# A nanobody against an Alicyclobacillus YlbF family regulator

The target was a YlbF family regulator from Alicyclobacillus: MNPHDKAHELIRAIRESDAFSRAKKAKQSIEQDESTKRMVQDFKRRQFQLQAKQMMGQSVTDEEMSQMQKLSDVIGLNMDARTYLQADMELQVLVMDVQKLLSDLLNEVSLLSLEEIYKEMGQSQ

The binder began as this nanobody: QVQLVESGGALVQPGGSLRLSCAASGFTFSPMYMRWYRQAPGKEREWVAYIFNLFGFTSYEDSVKGRFTISRDDARNTVYLQMNSLKPEDTAVYYCAKHSLNGFGEEDYSWGQGTQVTVSS

Predicted complex (target, then binder):
Amino acid sequence: MNPHDKAHELIRAIRESDAFSRAKKAKQSIEQDESTKRMVQDFKRRQFQLQAKQMMGQSVTDEEMSQMQKLSDVIGLNMDARTYLQADMELQVLVMDVQKLLSDLLNEVSLLSLEEIYKEMGQSQ
Amino acid sequence: QVQLVESGGALVQPGGSLRLSCAASGFTFSPMYMRWYRQAPGKEREWVAYIFNLFGFTSYEDSVKGRFTISRDDARNTVYLQMNSLKPEDTAVYYCAKHSLNGFGEEDYSWGQGTQVTVSS
């Protein structure tokens, strides 16, 4: 069994999935409107920042949550933005499930896990 | 410290209903999405449902669509799974999990200890 051939089969299966097709169409639609695209990019940057803080053991402030809620309310009125975020999330879930399988395999032989690294980063003052 | 505690599992008859709860502490739900997984004896853990709170996006595994409903209460940091029309195939330990949309590897998965659901006559 050749792992590289199986990896290409996996990528082909993902590319042919409904999740990928919907995400690709949604990205193309959102790219037609720079204002909408920038609004979604701002949301994703803020989401990443908050998730990174929590992964490092830091608290999300009430102000940060209020700003995210306000942005999500504005995005909720924009159908293209909602469609893109839904499609992107569904594709990310599929990809993350695959990434988890690979991470678990590597951890069988790893001397230092990503969990340990992130915990150390959150504790490093 | 992040903790997820599942509860509400029980023995029920086919056609019955249960509501599972997942209480979370040590993190804020809103920038994350939450999933329910289940694992039957001798099988791999499989996803059941997920929810992303900020927009109310939900999705379900095909075999539970129309029977299960996932919901969140952000004020209480709790996720629920309402299970109706239960079947023997739904027998499993149910786990909730948090995921980061931007994460890679195992740090983006936090698991509770699970709650047993058994559907039999």
């Amino acid at each position: 069994m050749n792992p590289h051939d199986k990896a290409h089969e996996l990528i082909r299966a993902i590319r042919e999935s409904d999740a990928f097709s919907r995400a690709k169409k949604a990205k193309q639609s959102i790219e037609q409107d720079e204002s909408t695209k920038r609004m979604v990019q701002d949301f994703k940057r803020r989401q990443f920042q908050l998730q990174a803080k929590q992964m490092m053991g830091q608290s999300v402030t009430d102000e940060e949550m209020s700003q995210m809620q306000k942005l999500s309310d504005v995005i909720g009125l924009n159908m293209d933005a909602r469609t893109y975020l839904q499609a992107d999330m569904e594709l990310q879930v599929l990809v993350m499930d695959v990434q988890k399988l690979l991470s678990d395999l590597l951890n069988e032989v790893s001397l230092l896990s990503l969990e340990e690294i992130y915990k150390e980063m959150g504790q490093s003052q | 410290q992040v903790q997820l505690v599942e509860s509400g599992g029980a023995l029920v008859q086919p056609g019955g209903s249960l509501r599972l709860s997942c209480a979370a502490s040590g993190f804020t739900f809103s920038p994350m999405y939450m999933r329910w997984y289940r694992q039957a004896p001798g099988k791999e853990r499989e996803w059941v449902a997920y929810i992303f709170n900020l927009f109310g996006f939900t999705s379900y595994e095909d075999s539970v669509k129309g029977r299960f409903t996932i919901s969140r209460d952000d004020a209480r940091n709790t996720v629920y799974l309402q299970m109706n029309s239960l079947k023997p195939e739904d027998t499993a330990v149910y786990y909730c999990a948090k995921h980061s949309l931007n994460g890679f590897g195992e740090e983006d998965y936090s698991w509770g200890q699970g709650t047993q659901v058994t559907v039999s006559s």

The site was mostly helical. It combined nonpolar target residues such as F43, M65, M89 and M96 with glutamines and charged side chains, and all three of the nanobody's binding loops (CDR1, CDR2 and CDR3) reached it. Residues are numbered sequentially along each chain, without an antibody numbering scheme. Every complex was modeled, so structures and binding outcomes alike were predictions rather than measurements.

## The three loops on the helical face

The first candidate combined F57V in CDR2 with E107D in CDR3 and was predicted to be neutral. The F57 ring had lain across target R82, L85, Q86 and M89, whereas the smaller valine reached only Q86. Binder position 107 traded target L114, E115 and Y118 for M96. The pose shifted, and new contacts elsewhere in CDR2 may have offset the losses. The starting sequence remained the working design.

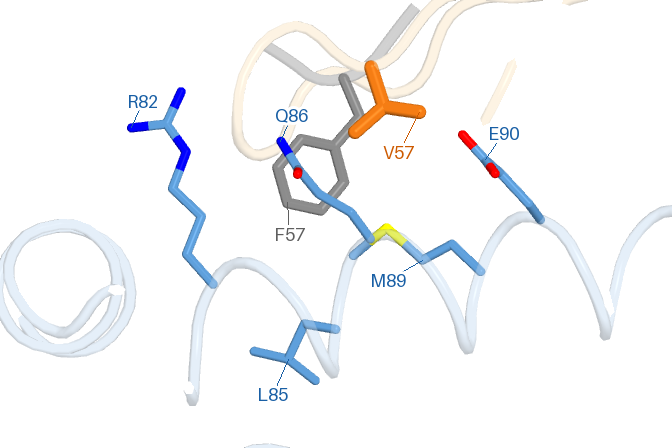
F57V is shown near target R82, L85, Q86 and M89, with the old side chain gray, the new one orange and target residues blue. Dashes in these pictures mark polar contacts in a single prediction; the text goes by what most predictions agree on, which may be fewer bonds.

M32Y and Y33F, both in CDR1, together ranked better. Tyrosine 32 kept methionine's contact with target Q54 and added a hydrogen bond to it. Binder Y33 had lacked a stable partner, but phenylalanine, without the polar hydroxyl, settled against the nonpolar target residues V93 and M96. Either change could explain the gain, and both entered the working design.

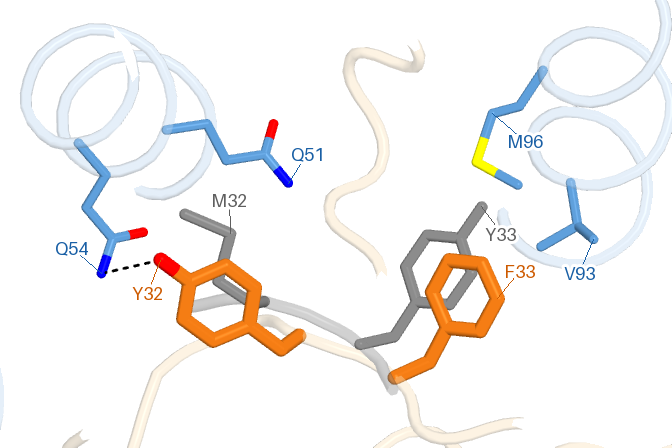
M32Y and Y33F are shown with target Q51, Q54, V93 and M96.

## CDR3 and position 29 of CDR1

F104S, in CDR3, was predicted to be strongly deleterious. The phenylalanine had rested against target M55, and with serine the binder could no longer be placed reliably. A small polar side chain probably could not replace the ring's broad hydrophobic surface. F104 stayed.

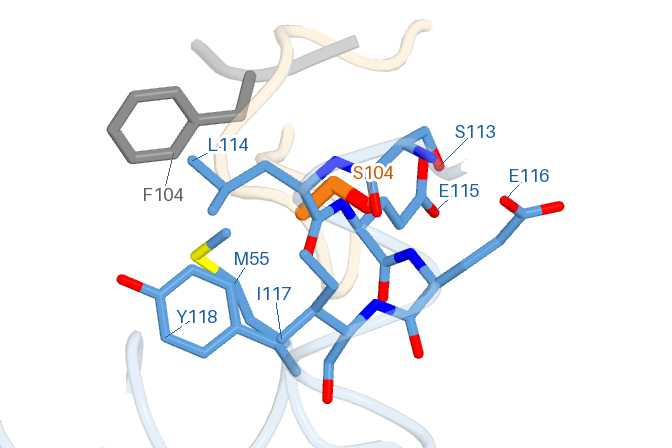
F104S is overlaid on the earlier pose, near target M55, L114, E115 and Y118.

The next candidate carried F29V in CDR1 and ranked worse. Neither residue made lasting contact with the target, so the interface offered no explanation. The ring may have supported the loop from within, and it was retained.

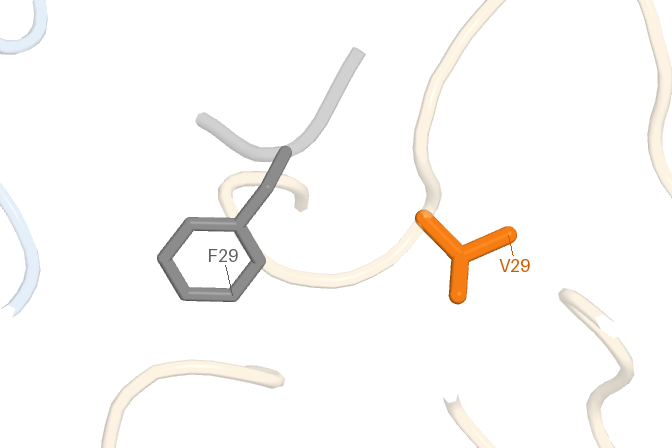
F29V is shown with the old binder overlaid on the new pose and no target residue near enough to draw.

With E107S, the ranking was essentially unchanged. Binder E107 had sat near target E115, a pairing of like charges, while serine touched target M55 instead. Any repulsion relieved apparently mattered little, and the substitution was not kept.

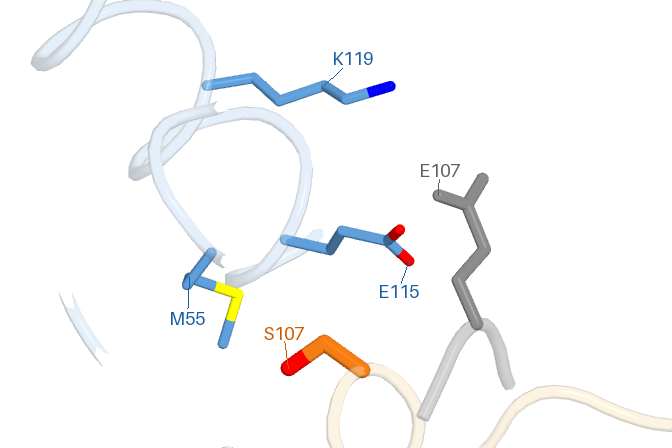
E107S is shown with target M55, E115 and K119.

Combining F29V with E107S was predicted to be deleterious. Neither new residue held a target contact, and binder Y50 lost its contact with target V93. The single substitutions pointed to F29V as the likelier cause. The working design stayed as it was.

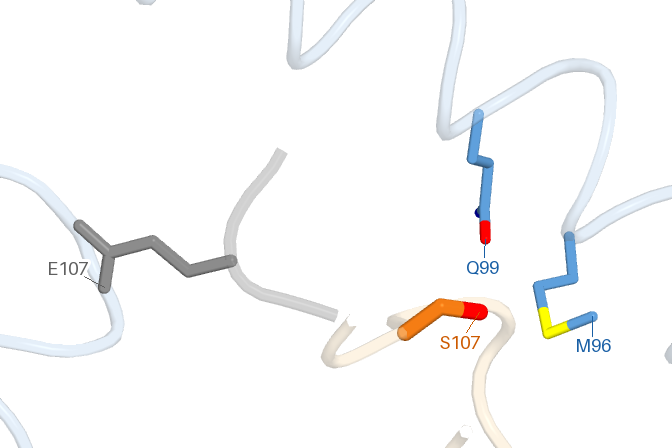
E107S is shown near target M96 and Q99, with the old binder overlaid on the new pose.

G105S and Y109Q, both in CDR3, ranked better as a pair. Serine only grazed target E115, where glycine had had no partner, and glutamine gave up the tyrosine's contact with target K100. Elsewhere, binder L54 gained target M68 and Q69, and binder L101 packed against target Q51. The benefit may therefore have come indirectly, through a closer overall fit, and could not be assigned to either substitution. Both were carried forward.

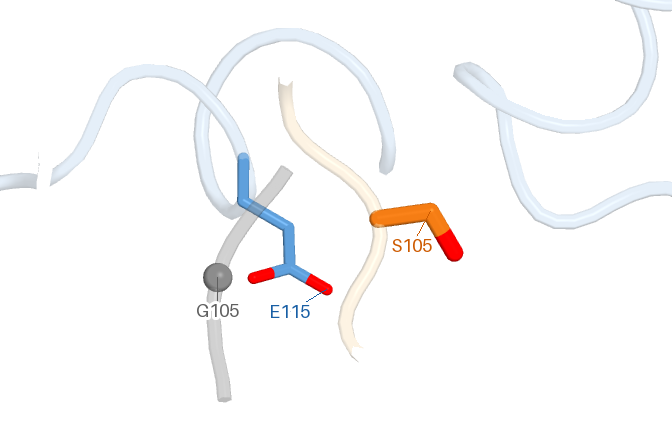
G105S is shown beside target E115, with the old binder overlaid on the new pose.

## Around target M65 and D97

A candidate with R35K and L54I ranked far worse and was set aside. Lysine preserved the salt bridge to target D97. Leucine had touched target F43, M68 and Q69, whereas isoleucine touched M65 and M68 and made a backbone hydrogen bond to S72. Isoleucine branches closer to the backbone than leucine, and lysine offers fewer hydrogen-bonding options than arginine. Either difference might have mattered, although the contacts did not explain so large a drop.

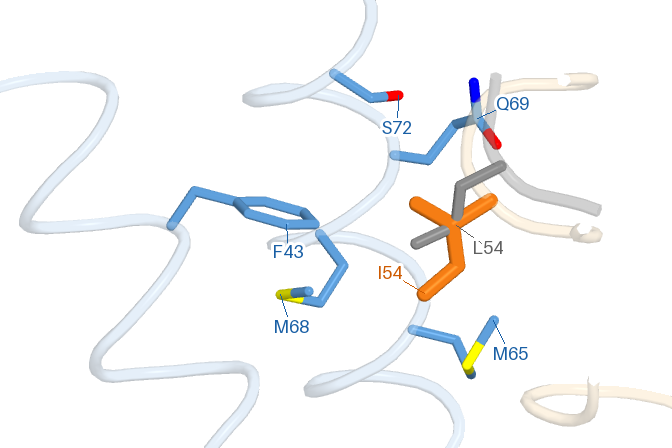
L54I is shown among target F43, M65, M68, Q69 and S72.

P31K, in CDR1, was predicted to be beneficial. Proline had touched only target M65. Lysine kept that contact while forming a salt bridge with target D62 and a hydrogen bond to the backbone of target V60. Its long hydrocarbon stem and positive tip appeared well suited to a methionine beside an acidic residue. K31 joined the working design.

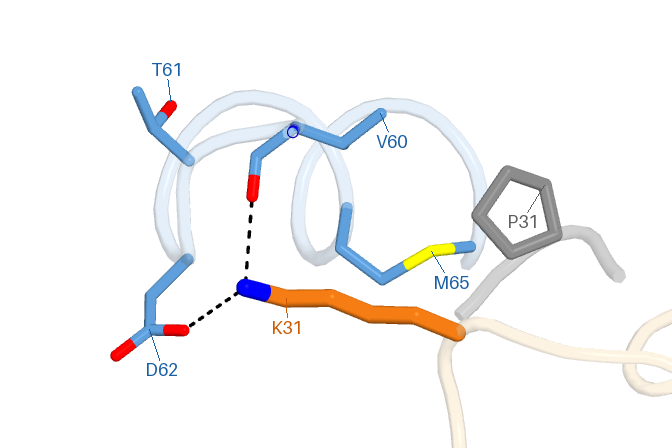
P31K is shown with target V60, D62 and M65, with the old binder overlaid on the new pose.

## The nonpolar patches and their polar borders

Together, L101S and F104D were predicted to be strongly deleterious. Binder L101 had contacted target Q51, Q92 and V93, and binder F104 by now lay against target M55, L114, E115 and Y118. The candidate had no dependable pose, plausibly because two hydrophobic side chains had become small and polar. Since losing F104 alone had been enough to do this earlier, the cost of L101S remained unknown. Neither was kept.

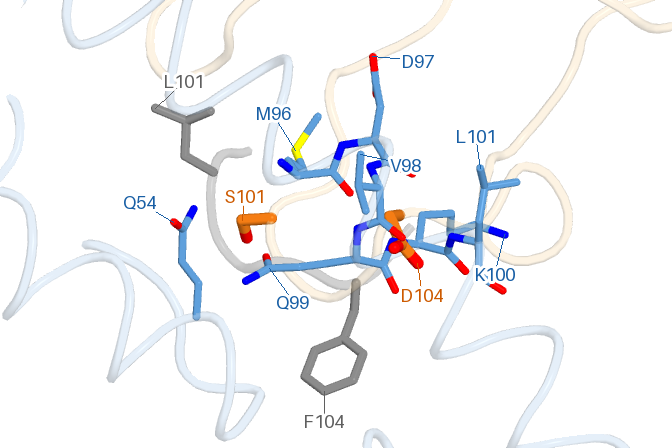
L101S and F104D are overlaid on the earlier pose, with target Q54, M96, D97 and K100.

F104H with S105D also ranked far below the working design. Again the binding geometry was uncertain. Histidine is aromatic but smaller and more polar than phenylalanine, so it may have suited the patch around target M55 and L114 poorly. Aspartate could also have been repelled by target E115, which the serine had brushed. The pair was dropped.

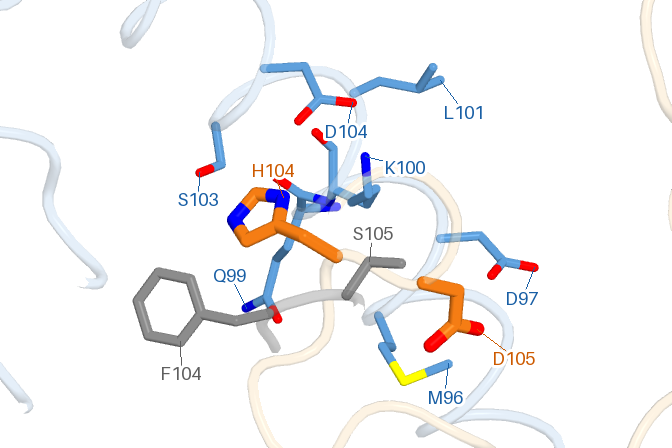
F104H and S105D are overlaid on the earlier pose, with target M96, D97, Q99 and K100.

Pairing F33A in CDR1 with S59Y in CDR2 gave a worse ranking. Alanine lost the ring's contacts with target V93 and M96, while tyrosine kept serine's contact with target E90 and added V93. In CDR3, L101 also parted from target Q92, and F104 from target L114. Lost packing at position 33 was a plausible cause, though it was not isolated. The working design kept F33 and S59.

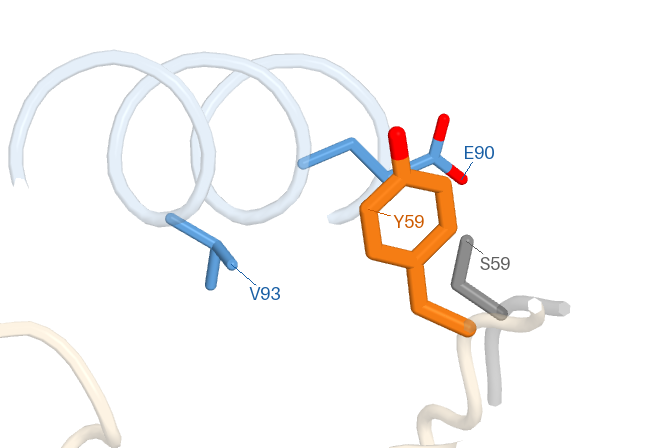
S59Y is shown with target E90 and V93.

On its own, E107D was predicted to be neutral. At this stage neither glutamate nor aspartate engaged the target consistently, so shortening the side chain while keeping its charge presumably disturbed little. E107 remained.

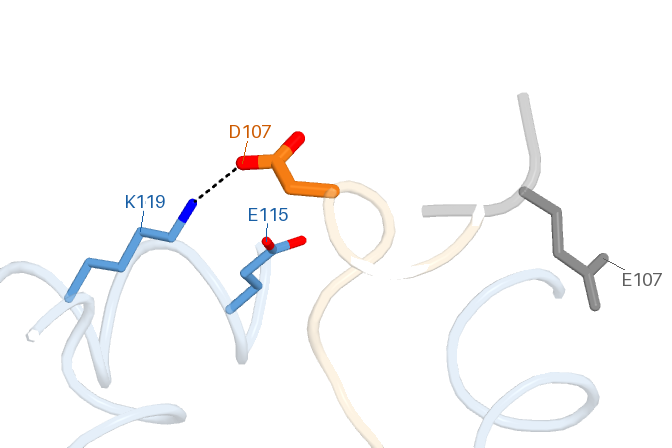
E107D is shown near target E115 and K119, with the old binder overlaid on the new pose.

The candidate bearing K31R and F104D ranked far worse. No trustworthy pose emerged, leaving it unclear whether arginine could reproduce lysine's contacts with target V60, D62 and M65. Arginine at least preserved the charge, whereas aspartate replaced a ring on a largely hydrophobic patch. The other replacements of binder F104 made F104D the stronger suspect. Neither substitution was adopted.

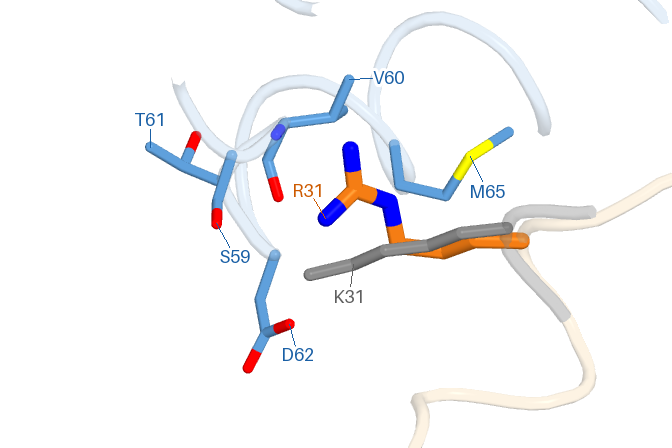
K31R is overlaid on the earlier pose, near target V60, T61, D62 and M65.

F55Y and S59K, both in CDR2, were jointly predicted to be deleterious. Tyrosine gained a hydrogen bond to the backbone of target G76, and lysine formed a salt bridge with target E90. However, position 55 lost its packing against target F43, I75, L85 and M89, along with its backbone hydrogen bond to target R82. The new polar bonds seemingly did not repay those losses, although the two substitutions were not separated. Both were left out.

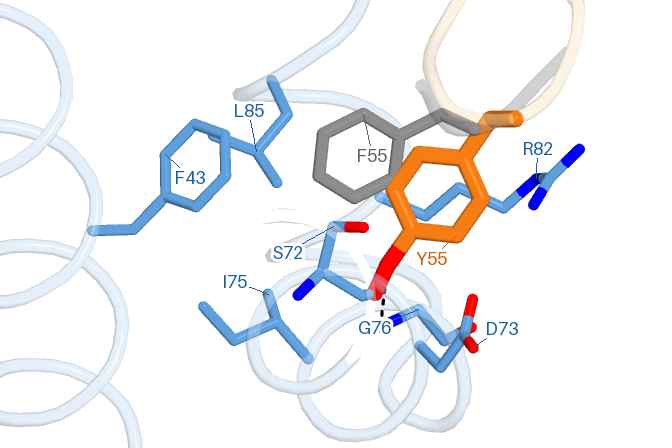
F55Y is shown among target F43, S72, I75, G76, R82 and L85.

## The interface as a whole

The best design carried P31K, M32Y, Y33F, G105S and Y109Q. It ranked far better than the start, and its interface was modeled with confidence.

Its sequence was: QVQLVESGGALVQPGGSLRLSCAASGFTFSKYFMRWYRQAPGKEREWVAYIFNLFGFTSYEDSVKGRFTISRDDARNTVYLQMNSLKPEDTAVYYCAKHSLNGFSEEDQSWGQGTQVTVSS

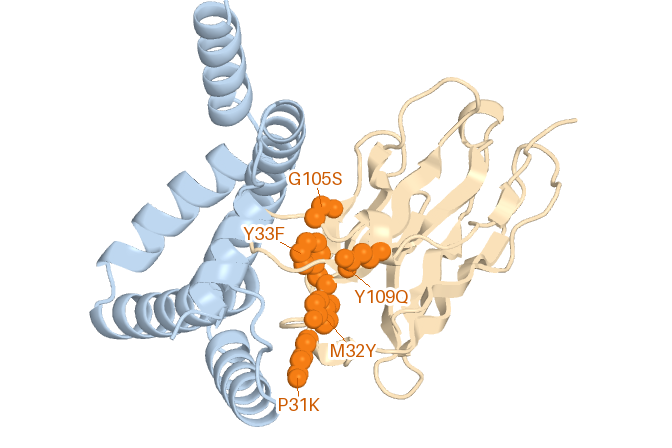
The final complex is shown with the target pale blue, the binder pale orange and the side chains that differ from the start as orange spheres.

The predictions favored a binder that covered this target's nonpolar patches with large hydrophobic side chains. In CDR2, F52, L54, F55 and F57 spread over the surface around target F43, M68, L85 and M89. Binder F33 covered target V93 and M96, with binder Y50 and L101 also meeting V93. The strongest case was for phenylalanine at binder position 104, against target M55, L114 and Y118, since every candidate that replaced it ranked far worse.

The favored design also set positive side chains opposite target aspartates: lysine at 31 for D62, supported by a single substitution, and arginine at 35 for D97. Binder position 107 tolerated glutamate, aspartate or serine.

The predictions argued against small or polar residues at binder position 104, and against shrinking F29 to valine despite its lack of target contacts. Paired substitutions suggested, less directly, keeping binder F33, R35, L54 and F55, and avoiding the trade of broad hydrophobic packing for an extra hydrogen bond or salt bridge.